# Binder design against UPF0102 protein A2W70_00760

The target was the bacterial UPF0102 protein A2W70_00760.

Target sequence: MTKVTLGKYGEDLACRYLQKQGYKILERNFRIRGGEIDIVAIDGQTLVYVEVKARTSYQFGLPEESITPFKIKFLQRAAKFYRNNRRNLPELERIDVVAVDLIDSQNPQFRLIKNAAF

Starting minibinder: MEKGKVIIKFLTFQEISRIMFNLADAIANKTKENREFYKDLQRFRQRVYDLVDEEGMLVKMTKEDFKELIEKGEKLIELLKKAAQ

The two are predicted to dock like this:
Amino acid sequence: MTKVTLGKYGEDLACRYLQKQGYKILERNFRIRGGEIDIVAIDGQTLVYVEVKARTSYQFGLPEESITPFKIKFLQRAAKFYRNNRRNLPELERIDVVAVDLIDSQNPQFRLIKNAAF
Amino acid sequence: MEKGKVIIKFLTFQEISRIMFNLADAIANKTKENREFYKDLQRFRQRVYDLVDEEGMLVKMTKEDFKELIEKGEKLIELLKKAAQ
């Protein structure tokens, strides 16, 4: 499995996982110059920007440790553009992370980290 | 340690703020006061991101910034107490 197909597969899995958690998926792979959001969703009354992290091997550290201040800034930039071009979005917003563990590809594991940033 | 600053690891700030946010989030939609606090806390978190060093490892807070963090924690506890009644 290539690195590109692993990322896409991980995002597909994360999307399904989030739907099972009660999130409503609004959009995937939203891009602007200088920013990208993997998944935009609603959780109850909150607009959620989701970063997906897929891996095939264990690494030390928690998923939120890989969200650098610079990545946060780029996510915030994309989020502002997303909101400015749409109506009827929830007032509250946050960034969540979904870690997708594919060490055993037959048995993917998920970890949802709410309010990881923003 | 820089003089006149409180310096903590970025990851430590992220852990503390995430806990604060998940608690604030649990009560955010119960009252207008709680929603406004959530937004105020988010603005504070965003300002703290500007205090991170060039390498993304340390947060360099003034004593005033650190006092504000403490005040946000106190306010959060106050709101949680009201919600628990």

All structures and binding effects described here were predicted by computation, and none were measured.

## Step 1: F10I and Q14M

F10I and Q14M, in the binder's first helix, were predicted to impair binding severely. F10 had rested against target P69, and Q14 had hydrogen-bonded to the backbone of target A116. Isoleucine lacks the flat ring and methionine the amide, but no reliable pose emerged to show which mattered. The starting design remained the parent sequence.

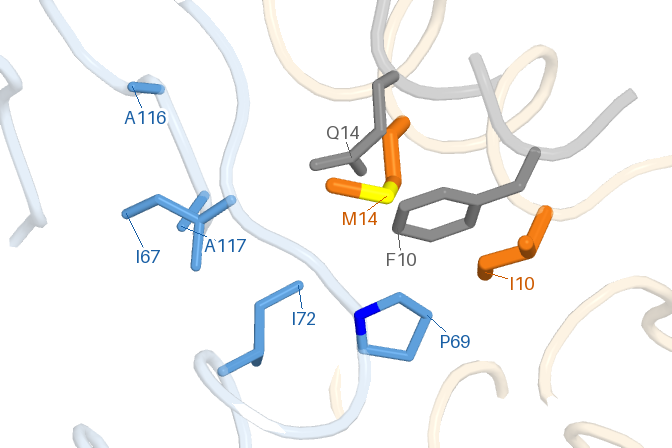
F10I and Q14M near target P69 and A116, with old side chains gray, new ones orange and target residues blue. Here and below, any dashes link polar atoms that lie close in one sampled model; the text follows the consensus of the predictions, so the two can differ.

## Step 2: Q42W and V52F

A large loss of binding was predicted for Q42W, in the second helix, with V52F, in the following loop. Q42 had bonded to the backbone of target E93. Tryptophan still bonded to E93 and reached target Y49, R94 and I95, while F52 stayed on P69. Binder Q14 and N22 lost their backbone bonds, however, suggesting that the bulk disturbed the fit. Both changes were dropped.

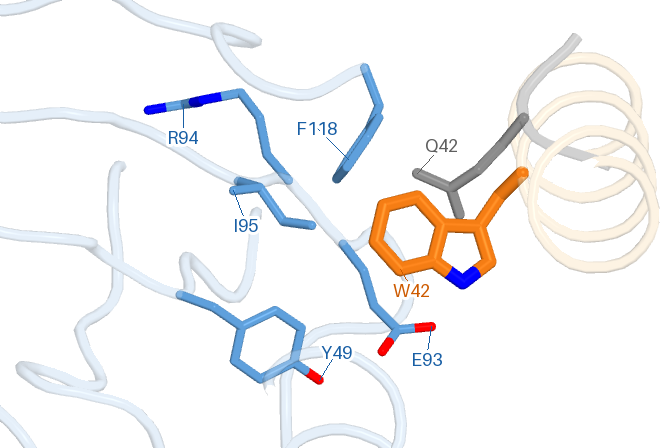
Q42W beside target Y49, E93, R94 and I95.

## Step 3: D25E and Y38F

D25E with Y38F was predicted to improve binding. On the first helix, glutamate kept aspartate's salt bridge to target R94 and hydrogen bond to N115, and also reached T46 and lay against R94. On the second, F38 gave up tyrosine's bonds to target E93 and N115 but stayed on L92. The longer acid may have outweighed that loss, though neither change was tested alone. Both entered the parent sequence.

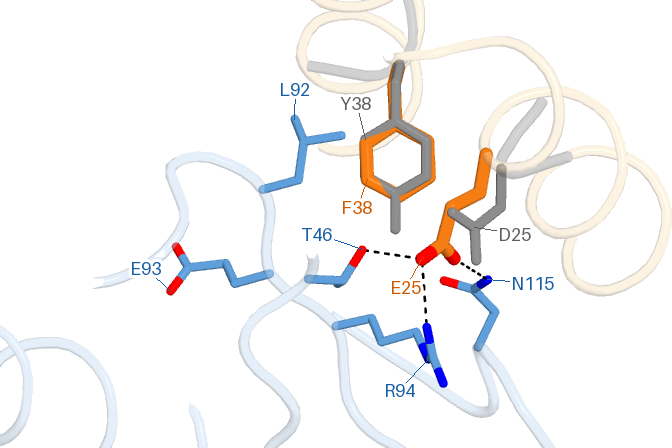
D25E and Y38F among target T46, L92, E93, R94 and N115.

## Step 4: K39R and Y49F

K39R and Y49F, both in the second helix, were predicted to impair binding sharply. Arginine traded lysine's salt bridge with target E91 and contact with L92 for a bond to the E91 backbone. F49 still met target I72 but, lacking a hydroxyl, no longer bonded to the F118 backbone. Either loss could have mattered, and the parent sequence stood.

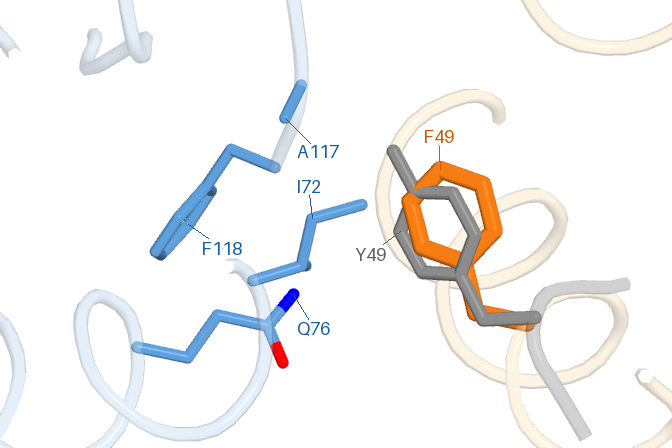
Y49F near target I72 and F118.

## Step 5: R18K and N22Y

The first-helix pair R18K and N22Y was predicted to weaken binding greatly and was discarded. R18 had lain along target I113, K114 and N115, whereas lysine met I113 and A116. Tyrosine only grazed N115, to which N22 had hydrogen-bonded. A looser hold on this target loop was a plausible cause.

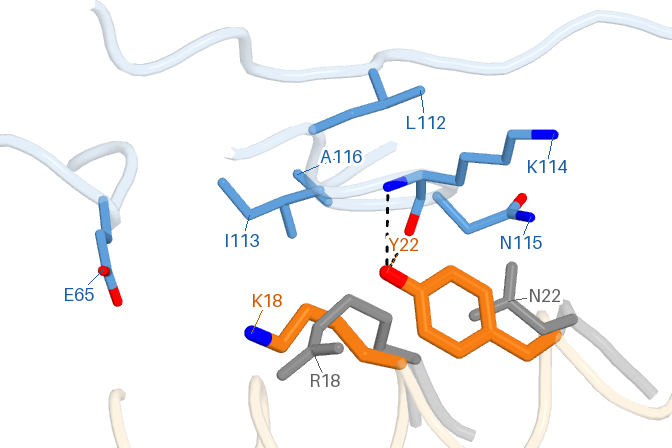
R18K and N22Y beside target I113 through A116.

## Step 6: F21L and N29L

Binding was predicted to improve with F21L and N29L in the first helix. L21 lay against target N115 as phenylalanine had, and L29 replaced a hydrogen bond to target Q45 with nonpolar contact. Binder R45 gained a bond to the backbone of target A116. Leucine favors helices more than asparagine does, which may have helped. Both changes joined the parent sequence.

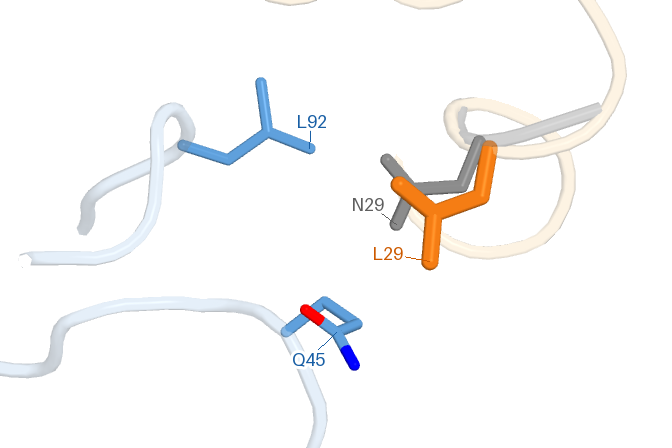
N29L near target Q45 and L92.

## Step 7: F10D and L29G

F10D and L29G were predicted to impair binding heavily. Aspartate lost the ring's contact with target P69, and glycine scarcely reached Q45. Binder Q14 and D50 also lost their polar contacts. Both changes removed nonpolar surface and could have destabilized the first helix. Neither was kept.

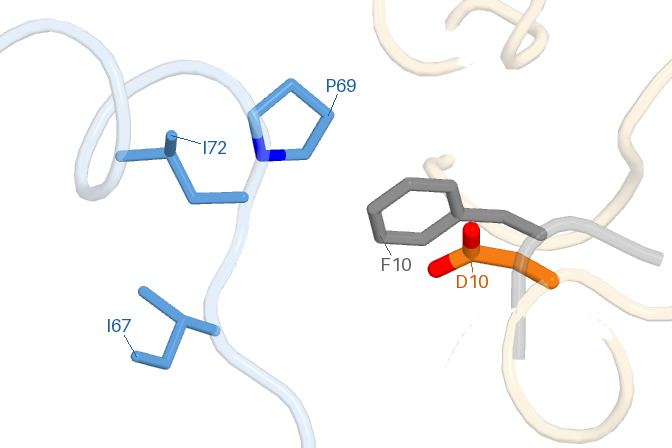
F10D near target I67, P69 and I72.

## Step 8: S17M and Q46K

S17M with Q46K was predicted to leave binding about the same, so the parent sequence stayed. Position 17, in the first helix, made no lasting target contact either way. In the second helix, lysine lay on target F118 as glutamine had. Binder Q14 lost its backbone bond without evident cost.

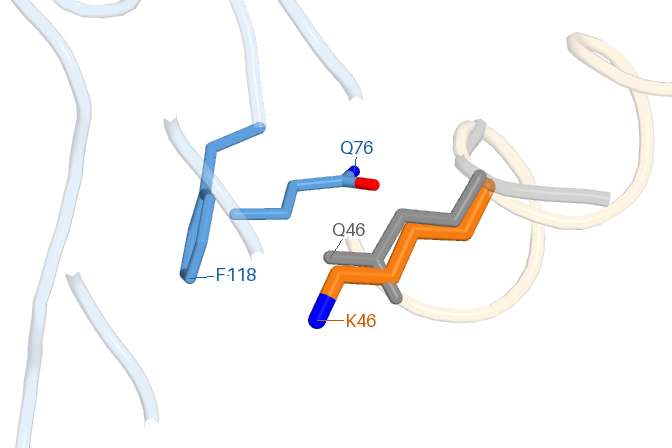
Q46K beside target Q76 and F118.

## Step 9: A28L and V52A

A28L and V52A were predicted to impair binding and were set aside. In the first helix, A28 had just brushed target L92, and leucine found no stable contact. A52 still touched target P69, presumably with less surface. Hydrogen bonds were both gained and lost elsewhere, and binder R35 lost a salt bridge to E91, so the contacts gave no single explanation.

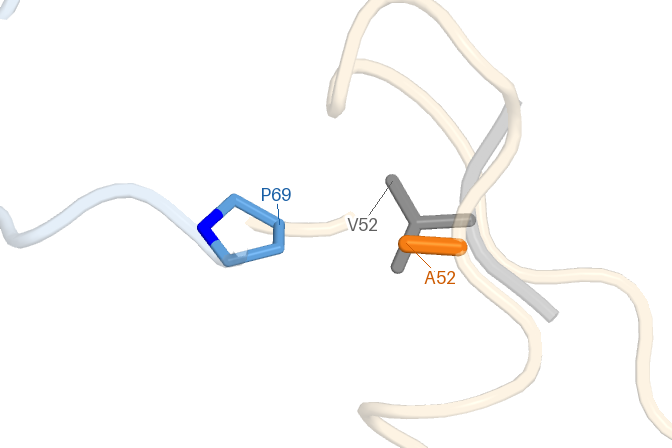
V52A against target P69.

## Step 10: L11N and D65S

Little difference in binding was predicted for L11N with D65S, and neither was adopted. In the first helix, N11 exchanged leucine's contact with target P63 for a hydrogen bond to S66, perhaps an even trade. Position 65, in the third helix, made no lasting target contact. Binder D50 lost its salt bridge to K73 with no apparent penalty.

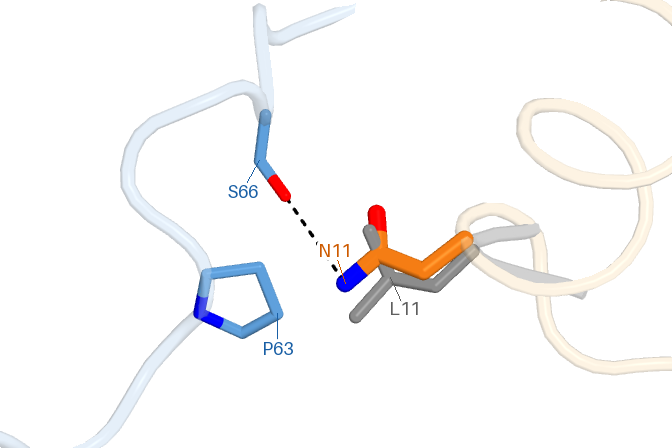
L11N near target P63 and S66.

## Step 11: F10L and D50W

F10L together with D50W was predicted to impair binding, leaving the parent sequence in place. Leucine did not hold target P69, and in the second helix tryptophan lay against K73 instead of pairing with its charge. Since step 10 had tolerated losing that salt bridge, the missing ring was a reasonable suspect, although tryptophan's bulk could also have contributed.

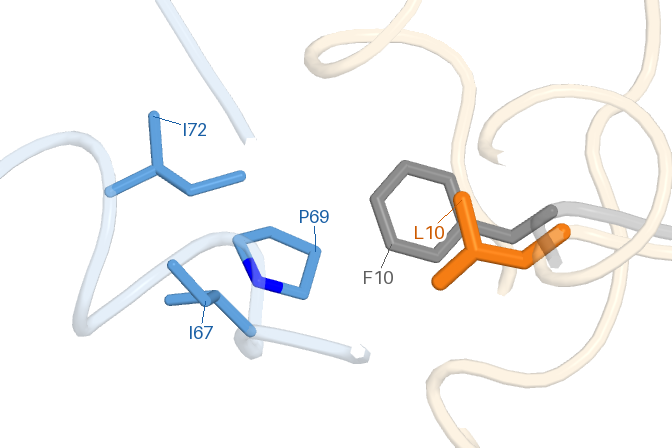
F10L near target I67, P69 and I72.

## Step 12: L29V and Q46T

L29V and Q46T had no clear predicted effect on binding and were not retained. Valine kept the contact with target Q45, while threonine left F118 and hydrogen-bonded to Q76. Both positions appeared to accept a smaller side chain that still found a partner.

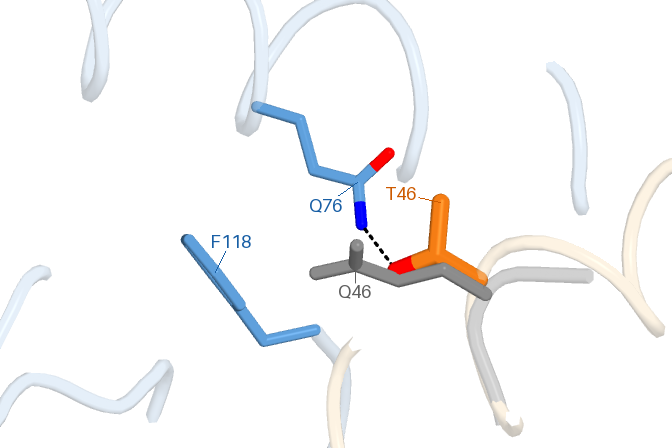
Q46T near target Q76 and F118.

## Step 13: E15L and L29F

With E15L and L29F, predicted binding was essentially unchanged, and the parent sequence was kept. Position 15, in the first helix, had no lasting target contact before or after. F29 touched target L92 as well as Q45, but the extra surface brought no evident benefit.

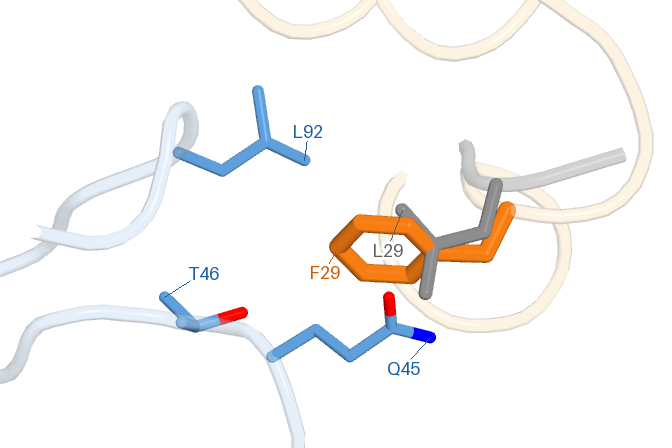
L29F near target Q45, T46 and L92.

## Step 14: Q42M and Y49R

Q42M and Y49R were predicted to impair binding markedly, and neither was carried forward. Methionine lost the bond to the target E93 backbone and met T46 and L92. Arginine left I72 for F118 and a salt bridge with E93. The binder shifted, and E25 lost its bond to T46, so the new contacts seemingly came at the expense of the original arrangement.

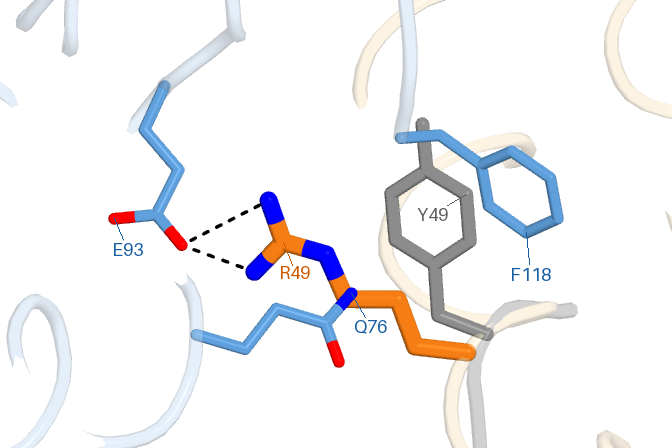
Y49R near target E93 and F118, with the old binder laid onto the new pose.

## Step 15: E25F and Q42Y

For E25F with Q42Y, a steep loss of binding was predicted, and the parent sequence stood. E25 had engaged target T46, R94 and N115, and Q42 the E93 backbone. No dependable pose was found, but replacing these flexible polar side chains with rings probably broke that network.

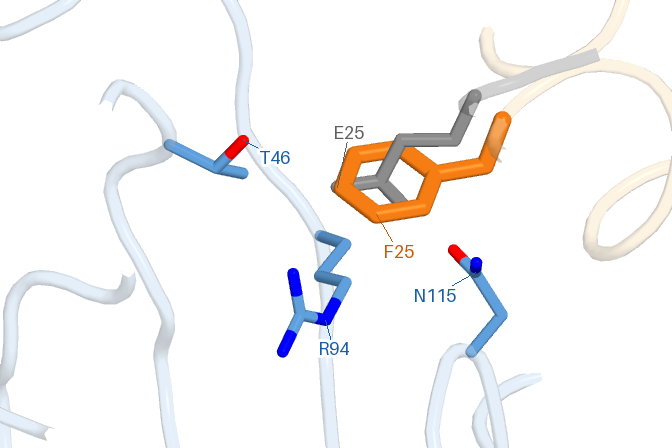
E25F near target T46, R94 and N115.

## Step 16: R45G and Q46I

R45G and Q46I, neighbors in the second helix, were predicted to impair binding greatly and were rejected. R45 had bonded to the backbone of target N115, A116 and A117, whereas glycine only skimmed F118. Isoleucine moved from F118 to Q76. Because position 46 had tolerated lysine and threonine, losing arginine was the likelier cause, perhaps compounded by glycine loosening the helix.

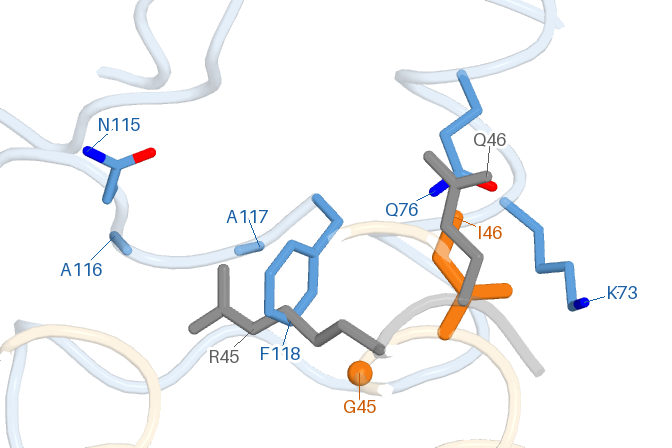
R45G and Q46I near target Q76 and N115 through F118.

## The resulting design

The best design came from step 6 and carried F21L, D25E, N29L and Y38F. It had a confidently modelled interface and was predicted to bind far better than the start.

Final sequence: MEKGKVIIKFLTFQEISRIMLNLAEAIALKTKENREFFKDLQRFRQRVYDLVDEEGMLVKMTKEDFKELIEKGEKLIELLKKAAQ

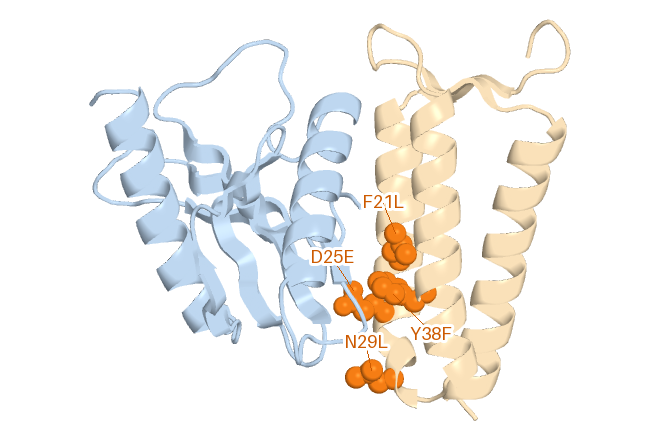
The final complex, with the target pale blue, the binder pale orange and side chains that differ from the start as orange spheres.

## What this target wants from a binder

The predictions favored a polar grip on the target's C-terminal loop and the strand around R94. On the binder, that meant glutamate at 25 for R94, T46 and N115, arginine at 45 for the loop backbone, and glutamine at 42 for the E93 backbone. R18 and N22 along the loop and K39 beside E91 also seemed worth keeping.

Around this network, the favored design placed F10 and V52 on target P69, Y49 on I72, F38 on L92, L21 on N115 and a nonpolar residue at 29 on Q45. Binder positions 11, 15, 17, 46 and 65 appeared more permissive.

The predictions argued against bulky or nonpolar replacements for Q42, losing the ring at 10, replacing Y49, and glycine in the contacting helices. Because every change came in a pair, these preferences for individual positions remain inferences.